# Design review: a minibinder against nucleoside diphosphate kinase

The binder covers a mixed surface on nucleoside diphosphate kinase: a hydrophobic patch of phenylalanine, methionine and leucine, a polar site containing arginines and a histidine, and a rim of charged side chains and exposed backbone.

Target sequence: MSQTERTFIAIKPDGVQRGLVSNIIGRFEKRGYKLVAIKLVQATEALLNEHYAEHVGKPFFPKMCNFMMSGPIVAMVWEGKDVVKQGRKMLGATNPQDSDMGTIRGDFGIDLGRNVCHGSDSVASAEREIKIWFNENEIVNWSANQSIWIYE

Starting binder, 90 residues: SDEEFEKMLEEMEKVIDEAIKSEDDKKEFKKYIKQVFKENFDKLKNMTDEEIEEVVDQLAYFFALSDLEKDRFKILEDAVKKVFKKYRKR

Predicted structure:
């Protein structure tokens, strides 16, 4: 697993409204992952049509978009070994009722339609999603002095 | 019959195993798919194409919330539709 692997993680409007931003950021930092991009975003229809392109036209899609535009989203890029897979494990199961305690959704979520967060399911998806949500100049390449304490 | 239900599940679980890499996601999707199949099995013989599409749409919503890669959820959606139509005829 590459130490330069990146994933896209978003805190959805429910996570922002519920005041979970600092907790979620803190979990990734304490795990040892490096933050390389973050912004508070008001999603537009254009952005969501691109992000959810394959769902456009589905009966649920307008309600999903209305929800995702109902408040700000914290969009993030995290970097580190195996971060795509580990990011999804940290988020927990899609349905919070099936998520283990200790995961974000297991600790903070109840309802499927309010599952707090988003995490890329593959490296390919992560690359696509990062390009949708961030311009290249919004991603910062930096060296963490703590790396020798996280990686042998 | 119970045997037909288990065959439906077995077919879908093979598709999940092939399409999904994460062991955690496989377990979750199999659980959710089994629940949806269970809710619809008794009425399957009488379902219209539109009712089958409604079930597929329910699953598509779940896949959207799972952040699943688009090619993989499309495979799962097509498989559900195919399995429902196959076992509707039997």
């Amino acid at each position: 697993m590459s130490q330069t692997e990146r994933t896209f993680i978003a805190i959805k409007p429910d996570g922002v409204q519920r005041g979970l931003v600092s907790n979620i950021i803190g979990r990734f930092e304490k795990r040892g992952y490096k933050l390389v991009a973050i912004k508070l975003v008001q999603a537009t229809e254009a952005l969501l049509n691109e992000h959810y392109a394959e769902h456009v036209g589905k009966p649920f899609f307008p309600k999903m978009c209305n929800f995702m535009m109902s408040g700000p989203i914290v969009a993030m890029v995290w970097e580190g070994k195996d971060v795509v897979k580990q990011g999804r494990k940290m988020l927990g199961a899609t349905n919070p009722q099936d998520s283990d305690m200790g995961t974000i959704r297991g600790d903070f979520g109840i309802d499927l339609g309010r599952n707090v967060c988003h995490g890329s399911d593959s490296v390919a998806s992560a690359e696509r999603e990062i390009k949708i949500w961030f311009n290249e100049n919004e991603i910062v390449n930096w060296s963490a002095n703590q790396s020798i304490w996280i990686y042998e | 019959s119970d045997e037909e239900f288990e065959k439906m599940l077995e077919e879908m679980e093979k598709v999940i195993d092939e399409a999904i890499k994460s062991e955690d996601d496989k377990k979750e999707f199999k659980k959710y798919i089994k629940q949806v199949f269970k809710e619809n099995f008794d009425k399957l013989k009488n379902m219209t194409d539109e009712e089958i599409e409604e079930v597929v749409d329910q699953l598509a919503y779940f896949f959207a919330l799972s952040d699943l890669e688009k090619d993989r959820f499309k495979i799962l959606e097509d498989a559900v539709k195919k399995v429902f139509k196959k076992y509707r005829k039997r």

All structures here are computed rather than measured, so every effect on binding is a prediction.

At the start, binder helix 3 lays Tyr61, Phe62, Ala64 and Leu65 across target Phe60, Met64 and Leu112. In the following loop, binder Asp67 reaches target Arg105 and His118. Helix 2 runs beside the target stretch from Arg88 to Asp98, while helix 4 faces target Glu54, His55 and Lys58. Each round modifies the working design, the best so far, and is judged against it. Replacements come in groups, so individual contributions can only be inferred.

## The rim and the hydrophobic patch

Round 1 makes K31Y/Y61I/E69T, and predicted affinity decreases. Binder Tyr31 still touches target Asp98 but cannot form the lysine's salt bridge. Binder Ile61 keeps target Phe60 while losing Met64. In the binder loop, Thr69 retains the backbone hydrogen bond to target Asp121 and removes a like-charge pairing with it, a relief that apparently fails to offset the losses.

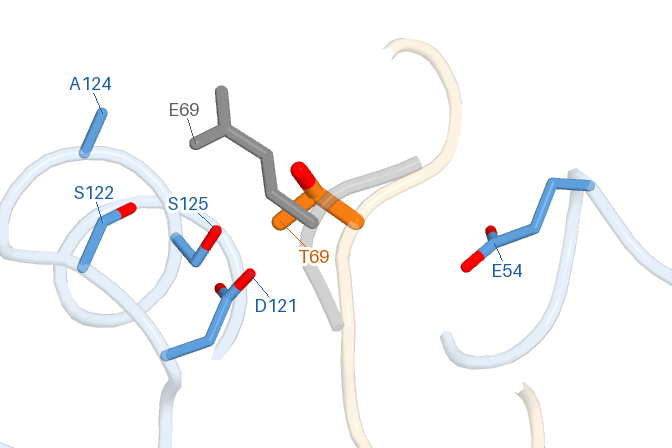
E69T near target Asp121, Ser122 and Ser125, with the old side chain in gray, the new one in orange and target residues in blue. Each close-up shows one of several predicted models, with close polar atoms joined by dashes; only those that persist from model to model count as bonds in the text.

With K70N/F73R in round 2, predicted affinity increases. Both helix 4 positions give up contact with target Glu54. Binder Asn70 now rests against target His55, to which binder Arg73 makes a hydrogen bond. Elsewhere, binder Asp57 gains contact with target Phe60, including a hydrogen bond to its backbone. These polar links may explain the gain, and both replacements enter the working design.

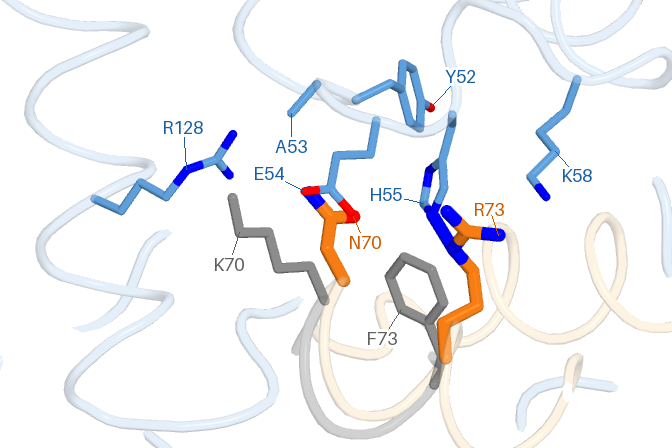
K70N/F73R beside target Glu54, His55 and Lys58.

Round 3 tests E28D/L65N, which decreases predicted affinity. On helix 2, binder Glu28 lies against target Ala93 and Thr94 and hydrogen-bonds to the backbone of Thr94 and Asn95; the shorter aspartate no longer reaches Asn95. Binder Asn65 preserves the backbone bond to target Asn115 but loses the leucine's contacts with target Met64 and Leu112. An amide is probably a poor match for those nonpolar neighbors.

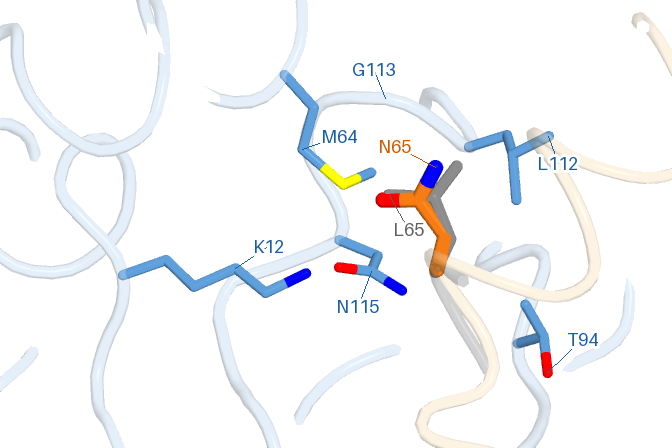
L65N among target Met64, Leu112 and Asn115.

The replacements in round 4 are K31M/E77R, and predicted affinity decreases. Binder Met31 stays against target Asp98 without pairing with its charge. On helix 4, Arg77 trades the glutamate's salt bridge to target Lys58 for a glancing contact with target Glu54. A positive side chain may be unwelcome so near that lysine.

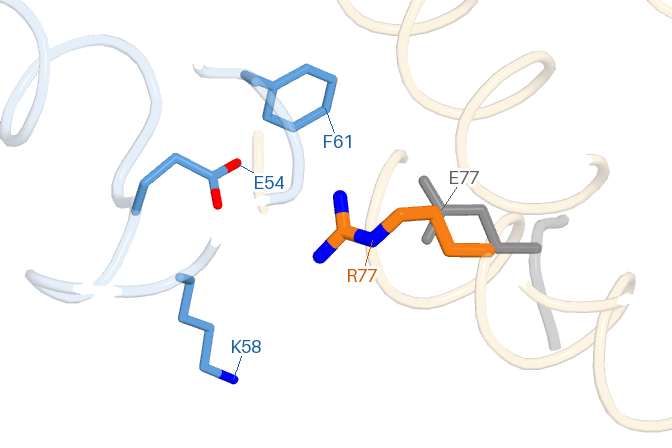
E77R near target Glu54 and Lys58.

## Around target Arg88 and Thr94

Round 5 introduces D25V/E28P/L68I, and predicted affinity decreases sharply. Binder Val25 loses the salt bridge to target Arg88, and binder Pro28 loses the whole network with target Ala93, Thr94 and Asn95. Proline may also distort helix 2, which would fit the loss of the bridge between binder Asp24 and target Lys89. Binder Ile68, like the leucine before it, only brushes the target.

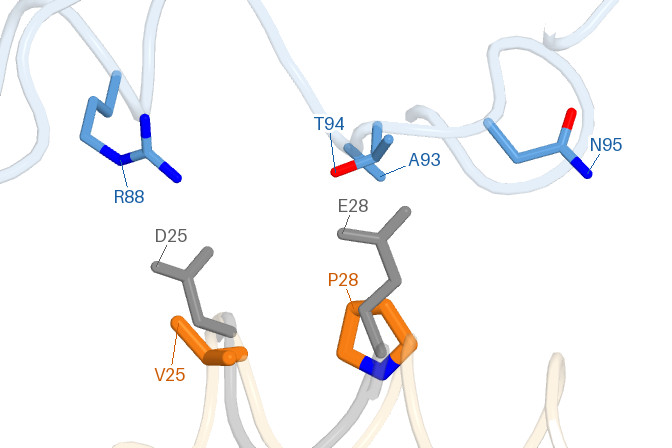
D25V/E28P opposite target Arg88, Ala93, Thr94 and Asn95.

In round 6, F62V/L65N brings a large decrease in predicted affinity. Binder Phe62 spans target Thr94 and Leu112, whereas valine reaches only Leu112. Binder Asn65 touches target Leu112 this time but again lacks Met64. Together the replacements probably leave too little nonpolar bulk at the center of the interface.

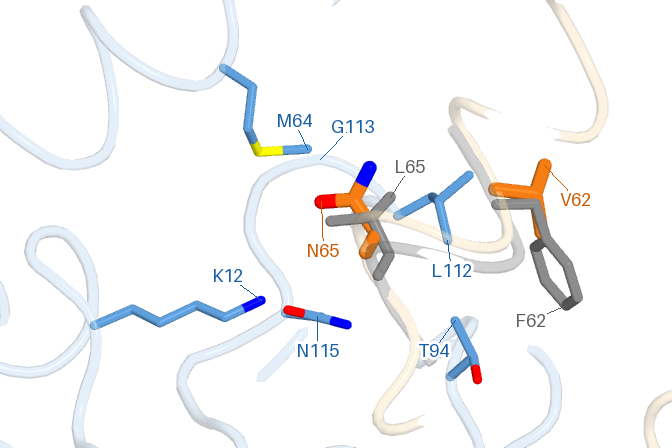
F62V/L65N with target Met64, Thr94, Leu112 and Asn115.

Round 7 applies D25I/F29Y/K31I to helix 2; predicted affinity decreases steeply. The isoleucines only graze target Arg88 and Asp98, where binder Asp25 and Lys31 form salt bridges in the working design. Binder Tyr29 loses the phenylalanine's faint contact with target Thr94. Hydrophobic side chains seem to be poor substitutes for complementary charges along this edge.

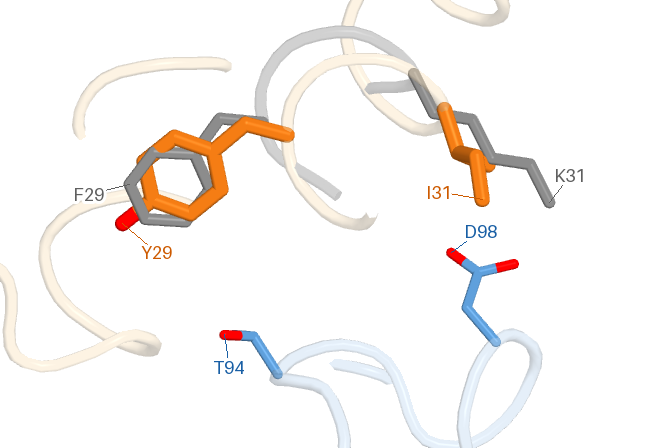
F29Y/K31I near target Thr94 and Asp98.

## The target edge from Glu54 to Phe60

Round 8 applies I20L/R73F/E77Y; predicted affinity increases. Restoring binder Phe73 gives up the hydrogen bond to target His55 but sets a ring against target Glu54, His55 and Phe60. Binder Tyr77 lies against target Lys58 in place of the salt bridge, and binder Ala64 regains target His55 and Met64. Neither residue at binder position 20 makes lasting contact with the target.

Broader packing along this edge is a plausible cause. The result also suggests that Arg73 is dispensable alongside Asn70, although neither is tested alone. All three replacements are carried forward, together with Asn70.

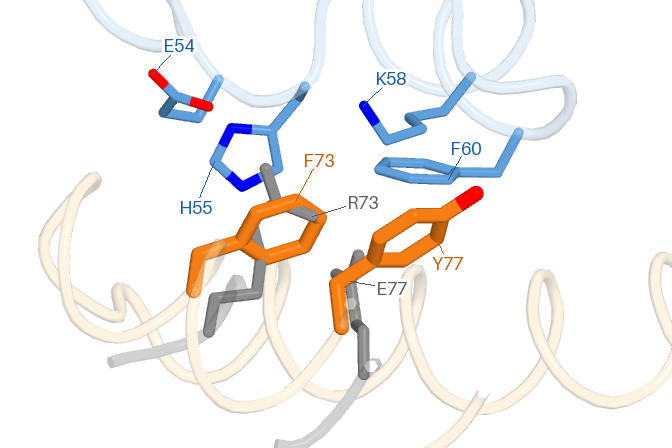
R73F/E77Y beside target Glu54, His55, Lys58 and Phe60.

After D25E/D57V/F73Y in round 9, predicted affinity decreases. Binder Glu25 maintains the bridge to target Arg88. On helix 3, Val57 keeps target Pro59 but loses Phe60, whose backbone its side chain cannot hydrogen-bond. Binder Tyr73 also loses target Phe60, so a looser hold on that residue may account for the result.

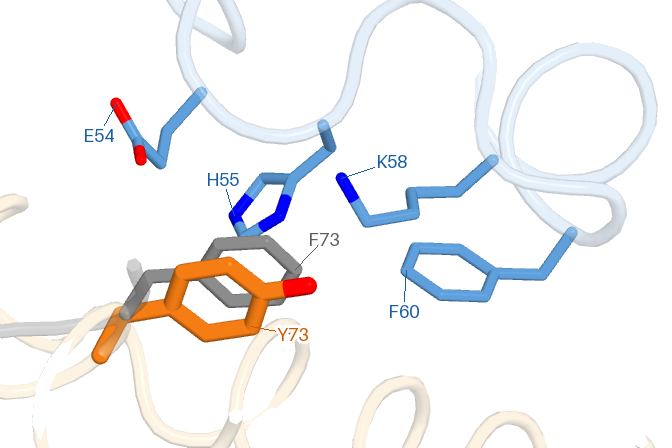
F73Y beside target Glu54, His55, Lys58 and Phe60.

## The center and its flanks

Round 10 pairs E28D/F62V, and predicted affinity decreases greatly. Binder Asp28 retains only a marginal contact with target Ala93, without the glutamate's hydrogen bonds, and binder Val62 just skims target Thr94 and Leu112. Both original side chains touch Thr94, so shortening them together probably withdraws much of the support for that target loop.

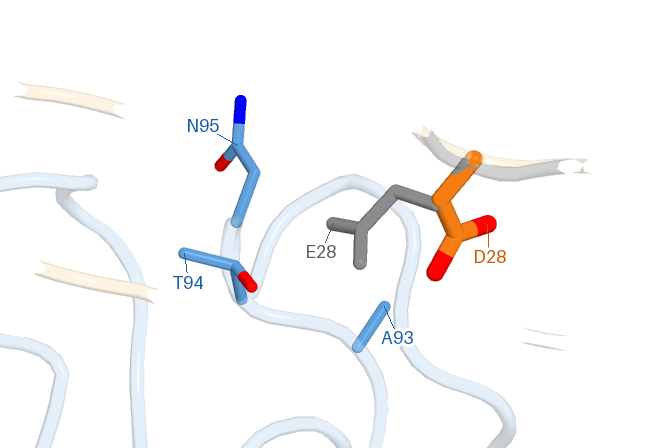
E28D facing target Ala93, Thr94 and Asn95.

For A60L/L65I/L68R, in round 11, the decrease in predicted affinity is large. Binder Leu60 makes less contact with target Phe60 than the smaller alanine does. Binder Ile65 keeps target Leu112 but loses Met64 and the backbone bond to Asn115, suggesting that shape matters as well as hydrophobicity. Binder Arg68 meets target Asp121 but brings positive charge close to target Arg88, whose bridge to binder Asp25 disappears.

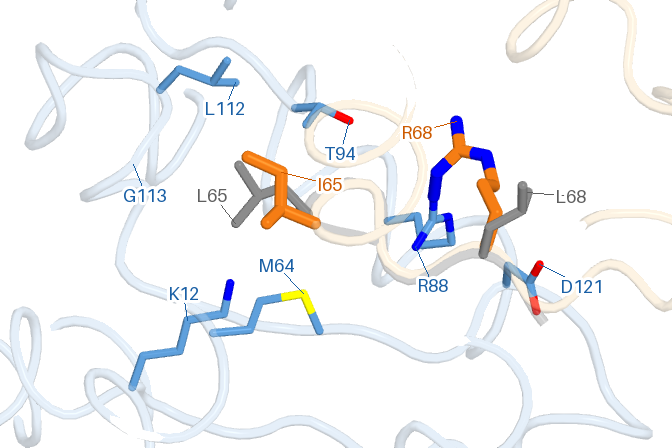
L65I/L68R among target Met64, Arg88, Leu112 and Asp121.

Round 12 makes D57N/Y77E, which sharply decreases predicted affinity. Binder Glu77 recovers its salt bridge to target Lys58, but binder Asn57 loses both the contact and the backbone hydrogen bond with target Phe60. Binder Phe73 also parts from that residue. Aspartate may be the better hydrogen-bond acceptor here, and the restored bridge evidently does not make up for the losses.

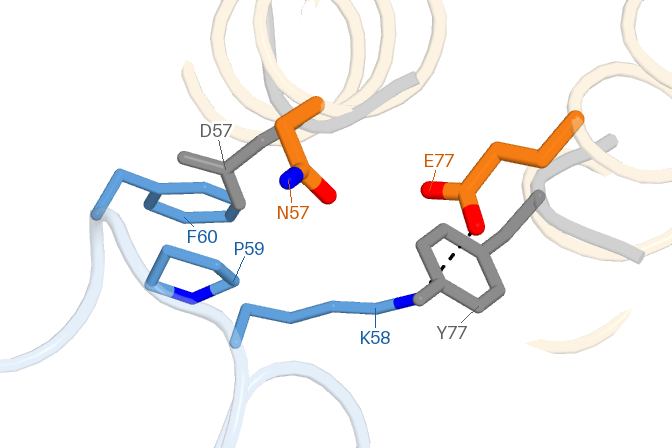
D57N/Y77E near target Lys58, Pro59 and Phe60.

With A64M/S66Q/R72H in round 13, predicted affinity decreases markedly. Binder Met64 adds a contact with target Tyr52, while binder Gln66 keeps the serine's contacts with target Arg88 and Thr94. On helix 4, His72 gives up the arginine's salt bridge to target Asp121 and hydrogen bond to Ser122. That loss is the most visible explanation; crowding by the larger helix 3 side chains is possible, but the contacts do not establish it.

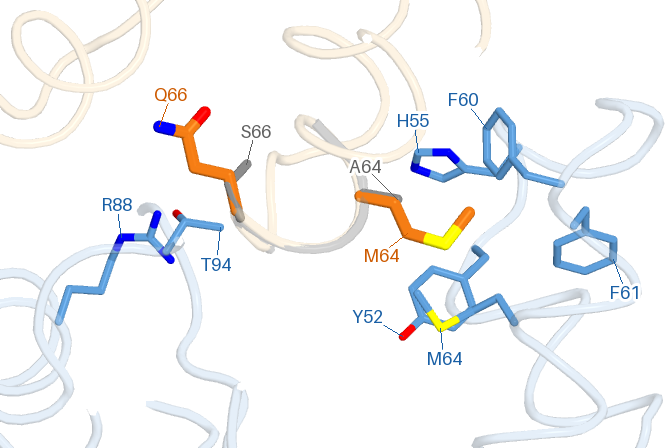
A64M/S66Q with target Tyr52, His55, Phe60, Met64, Arg88 and Thr94.

## The target loop at Ala93 and the opposite rim

E28Q/F73W, in round 14, produces a large decrease in predicted affinity. Binder Gln28 removes a like-charge pairing with target Asp98 and still hydrogen-bonds to Thr94, but loses the bond to Asn95. Binder Trp73 contacts target His55 and Lys58 while leaving Glu54 and Phe60, and binder Tyr77 loses target Lys58. The larger ring may disturb how helix 4 sits.

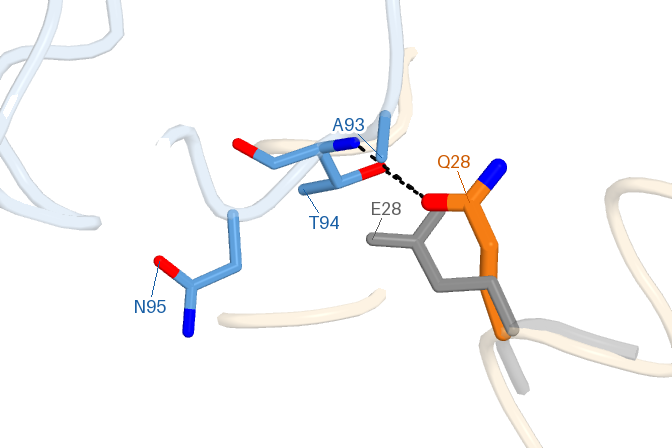
E28Q facing target Ala93, Thr94 and Asn95.

Round 15 tests E28L/A60S/L68Y, and predicted affinity decreases steeply. Binder Leu28 has no stable contact in place of the glutamate's network. Binder Ser60 still touches target Phe60, and binder Tyr68 meets the target only lightly. Salt bridges from binder Asp24, Asp25 and Asp67 to target Lys89, Arg88 and Arg105, respectively, also vanish, suggesting a disturbance well beyond the replaced positions.

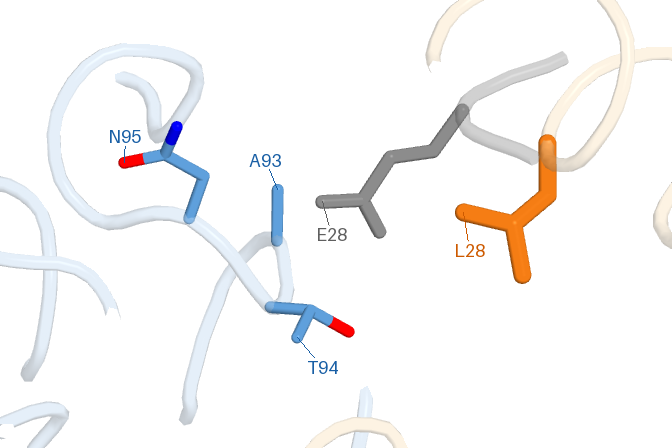
E28L facing target Ala93, Thr94 and Asn95.

## The whole interface

The best design overall is the working design from round 8. It has higher predicted affinity than the start and a confidently modeled interface. Because position 73 returns to phenylalanine, its net replacements are I20L/K70N/E77Y.

Final binder sequence: SDEEFEKMLEEMEKVIDEALKSEDDKKEFKKYIKQVFKENFDKLKNMTDEEIEEVVDQLAYFFALSDLENDRFKILYDAVKKVFKKYRKR

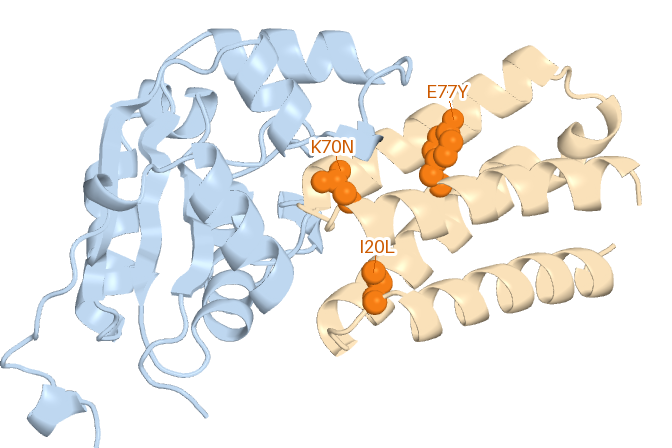
The final complex, with the target in pale blue, the binder in pale orange and the side chains of I20L/K70N/E77Y as orange spheres.

At the center, the predictions favor aromatic binder residues at 61 and 62, leucine at 65 and small alanines at 60 and 64, together covering target Phe60, Met64 and Leu112. Binder Asp57 adds a hydrogen bond to the backbone of target Phe60. Binder Asp67 pairs with target Arg88 and Arg105, though no round tests a replacement for it.

On helix 2, they favor Glu28, whose length and carboxylate appear suited to the backbone of target Thr94 and Asn95, with Asp24, Asp25 and Lys31 matching nearby target charges. On helix 4, they favor Asn70 hydrogen-bonded to target backbone, Arg72 opposite target Asp121, and the rings of Phe73 and Tyr77 along the target edge from Glu54 to Phe60.

Within the limits of grouped replacements, the predictions argue against trading helix 2 charges for hydrophobic side chains, replacing binder Glu28 or Asp57 even conservatively, shrinking or reshaping binder Phe62 and Leu65, and placing positive charge beside target Lys58 or Arg88.